Student: This site poses a mixed chemical problem: oily side chains such as isoleucine, leucine and valine sit among many arginines and lysines, with a few acidic residues between them. A binder has to cover the oil without stranding charge. The target is a winged helix-turn-helix domain-containing protein from Pseudomonadota, and the binder is a small two-helix protein.
Target sequence: VWADGVQLILKRRELALIESLIRRAGRVIQRASLIDEVYGFDDEISSNTLDSHISRLRAKLAEANAGVAIHPVRGVGYILDHD
Starting binder sequence: GEESELEEAYELYRRLSRLFEAKIEAAAAAGGAEAEEALRRLLKAYRIMQRIFPLIFRNLRRRANAEDDDDDDDDDDDDDEEEELRRRRRRRRA

Modelled complex:
Amino acid sequence: VWADGVQLILKRRELALIESLIRRAGRVIQRASLIDEVYGFDDEISSNTLDSHISRLRAKLAEANAGVAIHPVRGVGYILDHD
Amino acid sequence: GEESELEEAYELYRRLSRLFEAKIEAAAAAGGAEAEEALRRLLKAYRIMQRIFPLIFRNLRRRANAEDDDDDDDDDDDDDEEEELRRRRRRRRA
Repeated sequence: VWADGVQLILKRRELALIESLIRRAGRVIQRASLIDEVYGFDDEISSNTLDSHISRLRAKLAEANAGVAIHPVRGVGYILDHD
Repeated sequence: GEESELEEAYELYRRLSRLFEAKIEAAAAAGGAEAEEALRRLLKAYRIMQRIFPLIFRNLRRRANAEDDDDDDDDDDDDDEEEELRRRRRRRRA
């Protein structure tokens, strides 16, 4: 049998992302809201930065066998929910 | 380092736990259809939180991430923009 999943190791930005997603788990959170909550209004962050951090967080959740996933919602944002 | 990030994760867990527990208690006490919907959403979020955080605190003795190395790749690359901008304040409220 396979070992349990890898430990979930989150960097500071990923922790901020997971907090925002958990607070609205099961509901879609808009991209603009995530950007504002995690990066602030003075950040010179491209939209690619959010997508890259989300992609890494999704991979980490899958590697840890968390049983939850982040799904993109086309044209709106992201949702954290059970698999 | 990793200890600092683990401490931050633990503090976040404590903060979220208190937040959800307080909101769940308030929704349960309020009653009514609106409060029932709020309670359902809060309980779902709480369960998801309780699934995620134990994985952050999991013991690393298994080393399933690396077969035999003791130097995992460092994790600095993805935080460059964050560190460059961390002097900026967040002005957001949920």

Tutor: All the structures and binding results we discuss are computed, not measured, so whether any of these designs really binds is unknown. In the starting model, binder helix 2 lays I48 and I52 over the target's I18, I22, V68 and L80. Helix 1 offers E8 to the target's R12 and R15 to its E19. This start is our first baseline.

Student: The first candidate changes D to E at position 77, in the binder's acidic loop. Is that favourable or unfavourable for binding?

Tutor: Neither; it is predicted to be neutral. D77 has no lasting contact with the target, and neither does E77. The replacement keeps the negative charge and adds only a little length, which probably explains the small effect. The baseline stays.

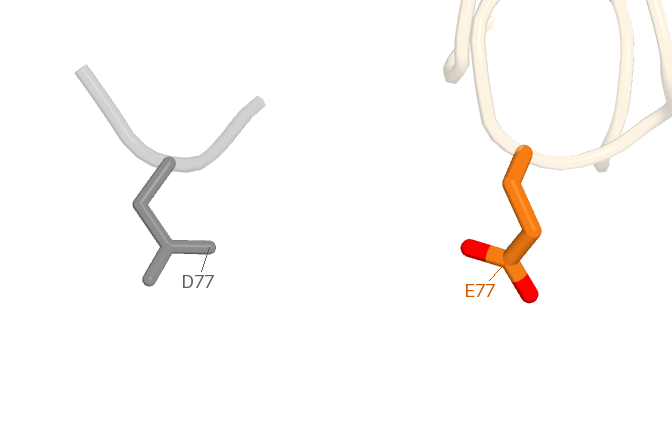
Close-up of D to E at position 77, with the old side chain gray and the new one orange; target residues would be blue, but none is close enough to be drawn. These views use one predicted model apiece and draw its polar contacts as dashes; the discussion ignores those that don't recur across predictions.

Student: Next, N to S at position 59, near the end of helix 2. Does it improve or worsen binding to the target?

Tutor: It worsens it, by prediction. N59 only grazes the target's Q7, while S59 sits against Q7 and I9. Elsewhere L16 and F20 gain contact with the target's R23, but A9 loses L15 and K44 loses G26. That balance doesn't explain the decline, so I'd leave the cause open. The baseline is unchanged.

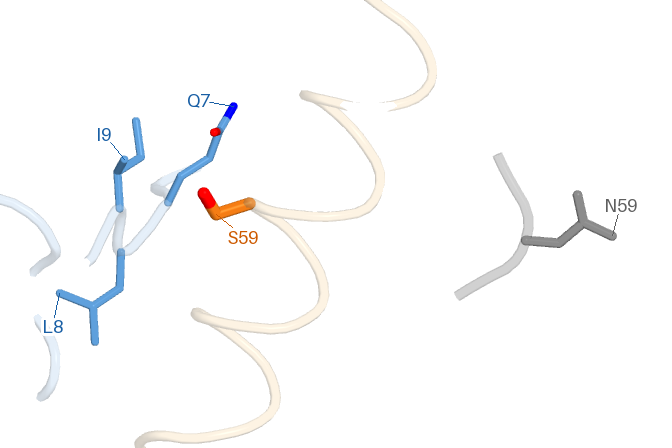
Close-up of N to S at position 59, with target residues Q7, L8 and I9.

Student: After L to F at position 19, on helix 1, is binding to the target going down?

Tutor: No, it is expected to stay level. L19 hardly meets the target's R23, whereas F19 rests against it. A flat aromatic ring can suit an arginine, but here the added contact brings no predicted gain overall. K44 also loses its contact with G26. The replacement isn't carried forward.

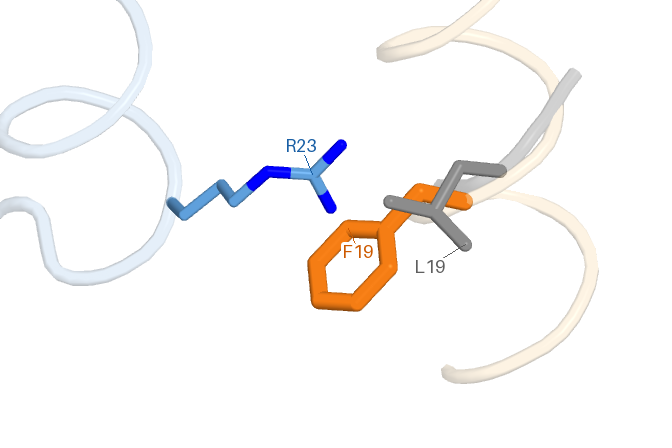
Close-up of L to F at position 19, with target residue R23.

Student: Suppose the binder carried three replacements: A to Y at position 45 and R to Y at position 58, both on helix 2, plus R to T at position 88 in the tail. Would its binding get stronger?

Tutor: No, it would weaken greatly, according to the model. In the baseline, A45 lies lightly by the target's I22 and A25, R58 brushes D4 through Q7, and R88 touches nothing lasting. With all three changed, the model can't settle on a placement, so there are no new contacts to trust. Two bulky tyrosines may fit poorly, but this candidate can't say which replacement does the harm. The baseline stays.

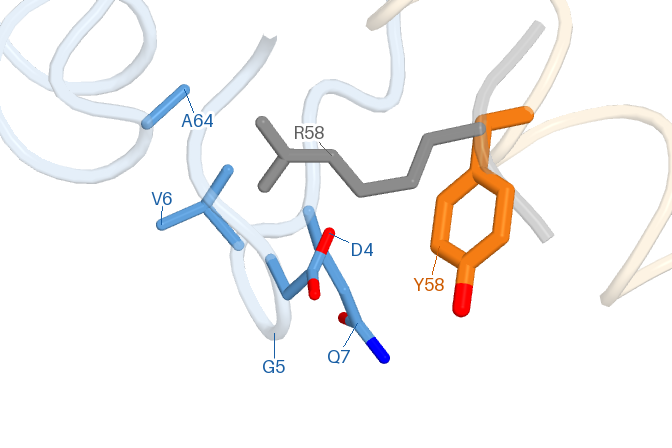
Close-up of R to Y at position 58, with target residues D4, G5, V6, Q7 and A64.

Student: Another triple: L to Q at position 12 on helix 1, I to V at position 52 on helix 2, and E to D at position 82 in the loop. Would the binder bind better or worse?

Tutor: Much worse, apparently, and again the predicted placement is unreliable. Before the change, L12 lies against the target's E19, I52 covers I18, I22 and V68, and E82 has no settled partner. Glutamine is more polar than leucine and valine is smaller than isoleucine, so either could cost oily contact. The blame can't be divided, and the baseline holds.

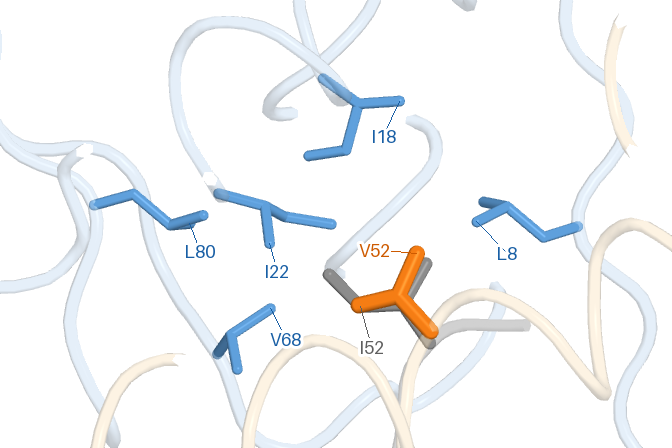
Close-up of I to V at position 52, with target residues L8, I18, I22, V68 and L80.

Student: Now S to F at position 4, in the loop before helix 1, with L to V at position 12 and E to D at position 81. Should I expect a boost?

Tutor: Yes, a boost is predicted, and this candidate becomes the new baseline. S4 has no stable contact, but F4 covers the target's L10, K11, R12 and L15. V12 keeps E19 and adds L15, while D81 stays out of contact, as E81 was. The pose shifts, and the backbones of E2 and E3 now hydrogen-bond with R12. A9 loses L15 and K44 loses G26. The large oily ring at position 4 is a plausible contributor, but the three changes arrive together.

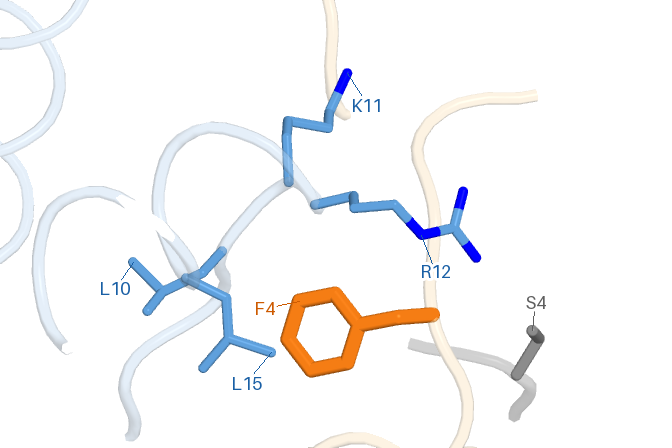
Close-up of S to F at position 4, with target residues L10, K11, R12 and L15.

Student: On this new baseline, take A to Y at position 45 alone. Favourable or unfavourable?

Tutor: Unfavourable, by prediction. Y45 does make contacts: it lies against the target's A25, G26 and D81 and hydrogen-bonds to D81. But K44 gives up its salt bridge with that same D81, taking a hydrogen bond to H82 instead, and I48 loses L80 and D81. The likely reason is size: the bulky tyrosine seems to displace good neighbours. The baseline stays.

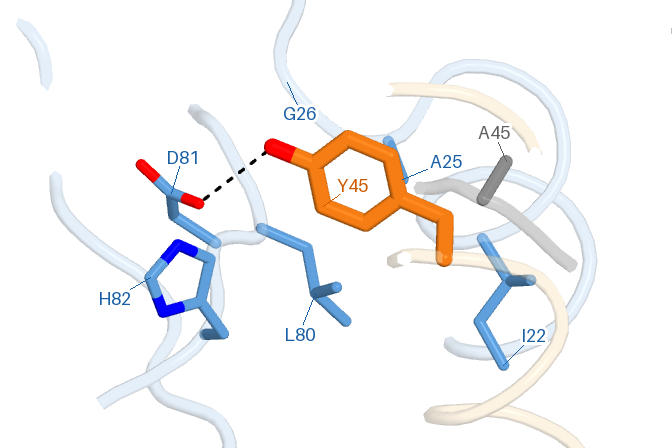
Close-up of A to Y at position 45, with target residues I22, A25, G26, L80, D81 and H82.

Student: What about G to M at position 1, E to N at position 2 and R to N at position 58? Does the set improve or worsen binding?

Tutor: It worsens it greatly, the model says. G1 and E2 both lose their backbone hydrogen bonds with the target's R12, and so does E3. F4 loses L10 and K11. At position 58, the arginine side chain hydrogen-bonds to the backbone of V6 and lies against Q7; the asparagine sits against W2 instead. Asparagine is shorter and uncharged, which may matter, but the set doesn't isolate it. The baseline is kept.

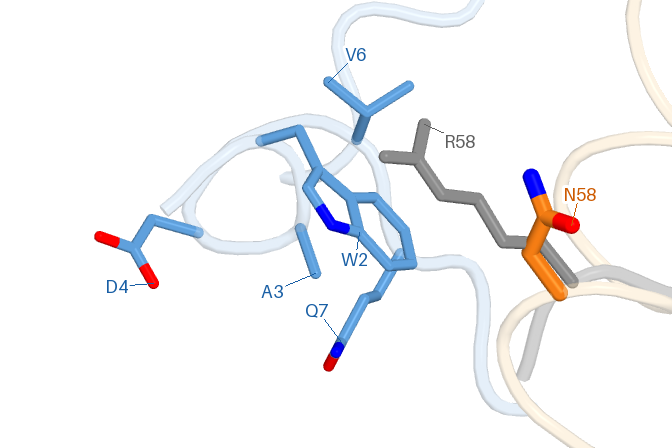
Close-up of R to N at position 58, with target residues W2, A3, D4, V6 and Q7.

Student: Then E to R at position 8 on helix 1, N to S at position 59 and D to E at position 77. Is binding going down?

Tutor: No, it is predicted to stay level. R8 swaps a salt bridge with the target's R12 for a like charge beside it, though it also touches L15. S59 keeps Q7 and I9 and gains L8, including a hydrogen bond to its backbone, and E77 forms a salt bridge with R13. Meanwhile E2 and E3 lose their bonds to R12, and F4 loses L10. Gains and losses may simply cancel. The baseline doesn't move.

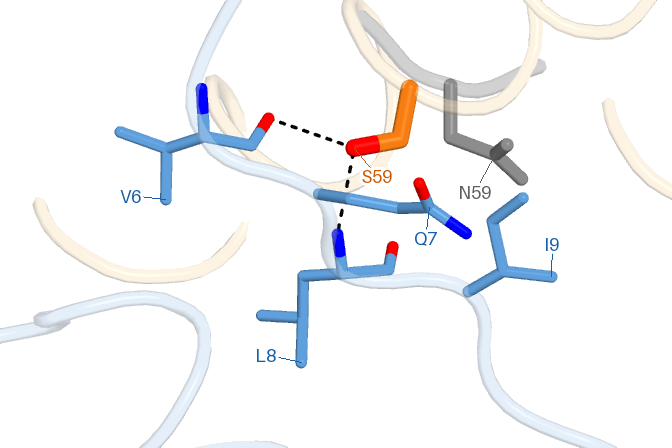
Close-up of N to S at position 59, with target residues V6, Q7, L8 and I9.

Student: If the binder carried R to S at position 41, on helix 2, would its binding get stronger?

Tutor: No, it should stay about the same. R41 lies against the target's R27, so contact comes with two like charges close together. S41 only skims A25 and R27. Losing the contact and relieving the repulsion may offset each other. The baseline remains.

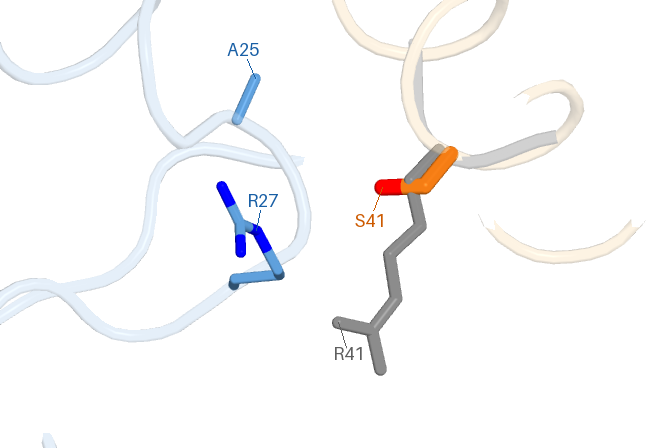
Close-up of R to S at position 41, with target residues A25 and R27.

Student: L to F at position 19 again, this time on the current baseline. Better or worse?

Tutor: Better, by prediction, and it is carried forward as the new baseline. L19 already sits against the target's R23 here, and F19 does too. The pose shifts, and E8 adds side-chain contact with R12 to its salt bridge. An aromatic ring beside arginine is a reasonable partner, but the same replacement was neutral on the starting design, so its value seems to depend on its surroundings.

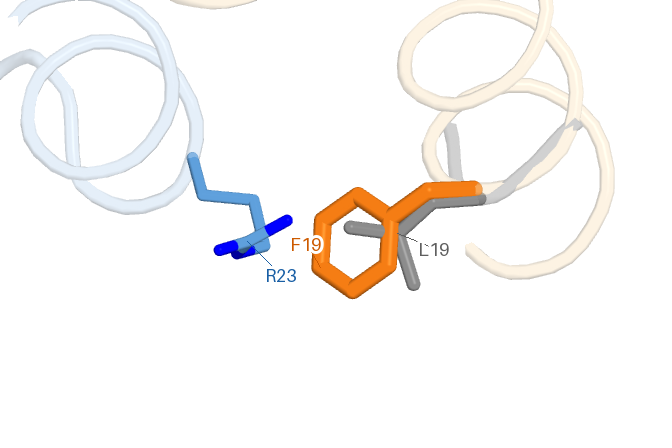
Close-up of L to F at position 19, with target residue R23.

Student: With K11 and R12 nearby on the target, should I expect F to E at position 4 to boost binding?

Tutor: No, expect a decline. F4 covers L10, K11, R12 and L15; E4 holds on to none of them. E2 and E3 also lose their backbone bonds with R12, and E8 loses its packing there. Glutamate has the right charge for this basic stretch, but it can't replace the ring's oily surface, which is probably the cost. The baseline stands.

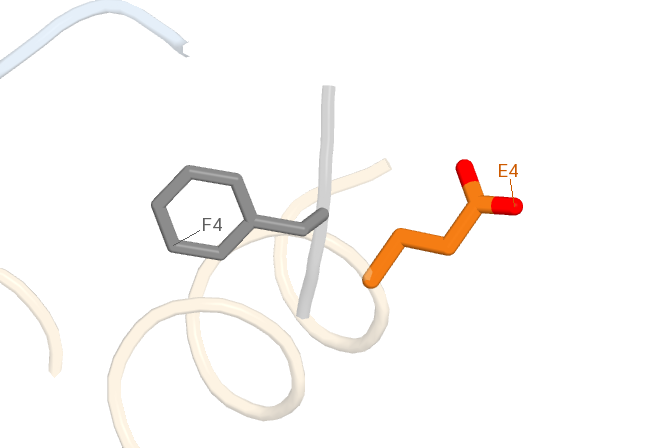
Close-up of F to E at position 4, the old binder laid onto the new pose; no target residue is close enough to be drawn.

Student: And R to Q at position 93, near the end of the tail: favourable or unfavourable?

Tutor: Neither; it looks neutral in the prediction. Neither side chain has a lasting target contact, so although the pose shifts, losing this charge probably matters little. The baseline is unchanged.

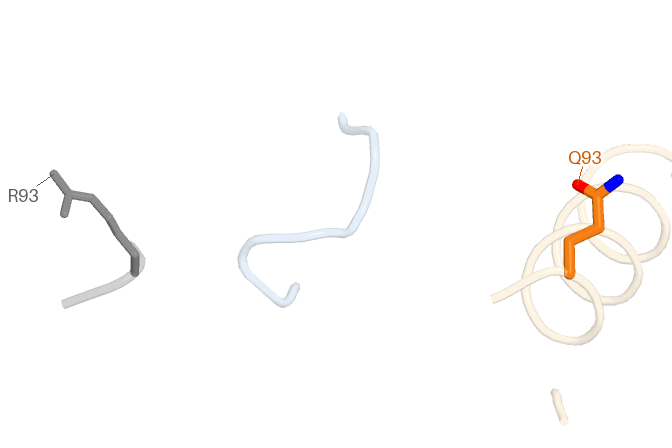
Close-up of R to Q at position 93, the old binder laid onto the new pose; no target residue is close enough to be drawn.

Student: Does E to L at position 2 improve or worsen binding?

Tutor: It worsens it, by prediction. E2 bonds with the target's R12 through its backbone, and L2 does not. E3 loses its bond to R12 as well, and F4 loses L10 and K11. Swapping an acidic residue for an oily one beside basic K11 and R12 may loosen this whole end. The baseline stays.

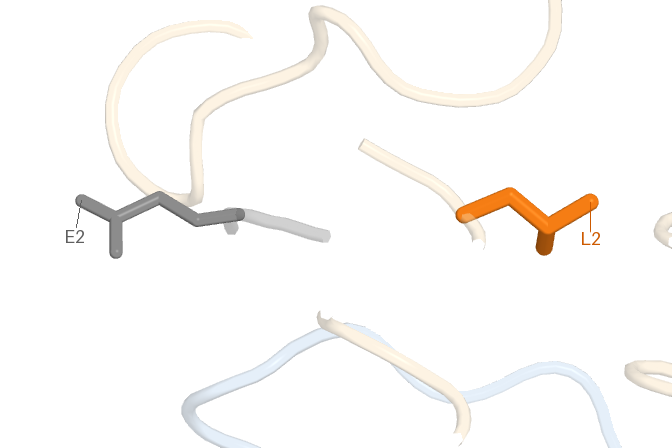
Close-up of E to L at position 2, the old binder laid onto the new pose; no target residue is close enough to be drawn.

Student: After E to S at position 8, L to K at position 16 and D to E at position 77 together, is binding going down?

Tutor: Yes, it is predicted to go down a long way, with no dependable placement. In the baseline, E8 pairs with the target's R12, and L16 lies against E19 and I22. Serine drops the charge, and lysine puts charge near oily I22; either could hurt, but they aren't separated. D to E at position 77 looked neutral alone. The baseline remains.

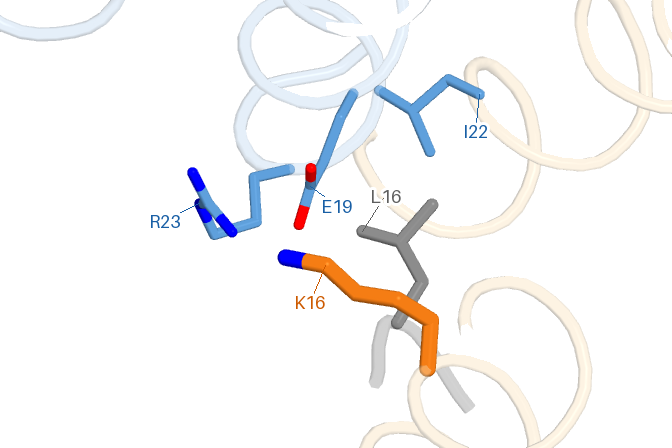
Close-up of L to K at position 16, the variant laid onto the earlier design's pose, with target residues E19, I22 and R23.

Student: Would E to R at position 8, E to V at position 84 and R to M at position 93 make binding stronger?

Tutor: No, binding would weaken, the model suggests. R8 merely skirts R12 and L15, where E8 had a salt bridge with R12. E2 and E3 lose their bonds to R12, and F4 loses L10. Positions 84 and 93 lack stable contacts before and after. Positive charge facing R12 is the likeliest problem, though not an isolated one. The baseline holds.

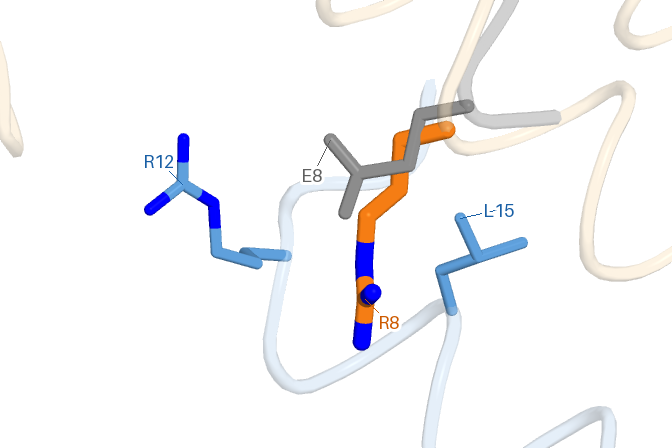
Close-up of E to R at position 8, with target residues R12 and L15.

Student: Next, F to Y at position 4, F to H at position 19 and D to A at position 81. Better or worse?

Tutor: Worse, apparently. Y4 keeps all four of F4's partners and adds a hydrogen bond to the backbone of L10. H19 still sits against R23. The binder's D81 had only a faint contact with the target's R56, and A81 has none. E8 loses its packing on R12, while R62 gains a hydrogen bond to Q7. These contacts don't clearly explain the drop, and no single replacement can be blamed. The baseline stays.

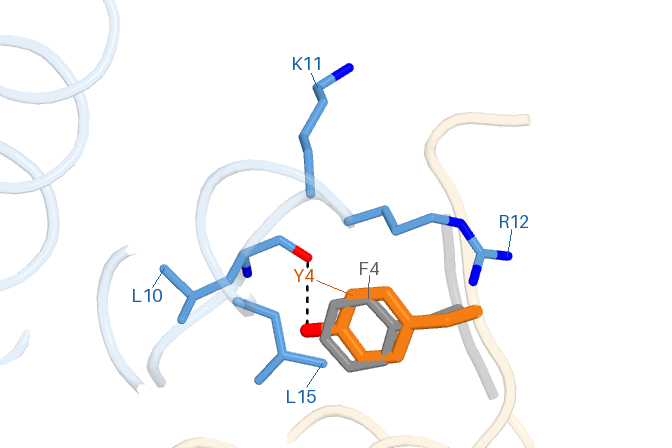
Close-up of F to Y at position 4, with target residues L10, K11, R12 and L15.

Student: So which design finishes as the overall best?

Tutor: The baseline set by F at position 19. It differs from the start by S to F at 4, L to V at 12, L to F at 19 and E to D at 81, and it is predicted to bind better than the start.
Final binder sequence: GEEFELEEAYEVYRRLSRFFEAKIEAAAAAGGAEAEEALRRLLKAYRIMQRIFPLIFRNLRRRANAEDDDDDDDDDDDDDDEEELRRRRRRRRA

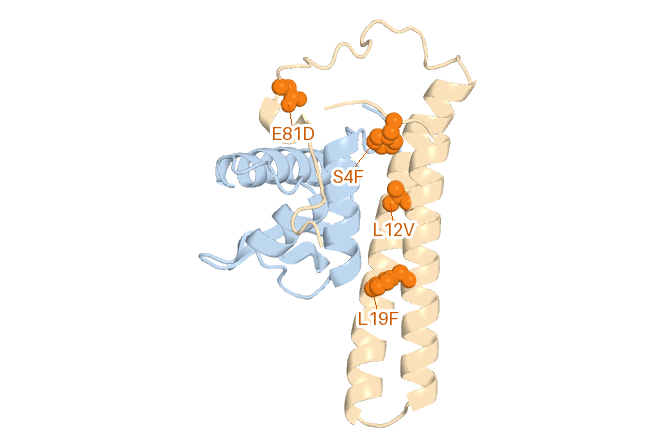
The whole final complex, target pale blue and binder pale orange, with the side chains that differ from the start as orange spheres.

Student: What does this target want from a binder, then?

Tutor: The predictions favor a large oily ring at position 4, over the target's L10, K11, R12 and L15; glutamate there fails on its own. They favor acidic residues near R12. Leucine at position 2 is worse alone, while the case for E8 rests on mixed sets, one of them neutral. Position 12 seems to want an oily side chain and position 16 likewise, though their polar versions were only tried in company. Phenylalanine at 19 suits R23 in the improved setting.

On helix 2, I48, M49, I52 and F53 cover the oily patch around I18, I22, V68 and L80, so oily residues belong there, although only I52 was varied, and never alone. Keep position 45 small, so that K44 can reach the target's D81. R58 holds the backbone of D4 and V6, and both sets that replaced it did far worse, without proving it is the cause. N59 is safer left alone: serine is worse by itself and neutral in a set.

Avoid bulk at 45, and be wary of positive charge facing R12. Position 41 tolerates serine, and single changes at 77 and 93 do little, so effort is better spent on the two helices and the loop leading into the first.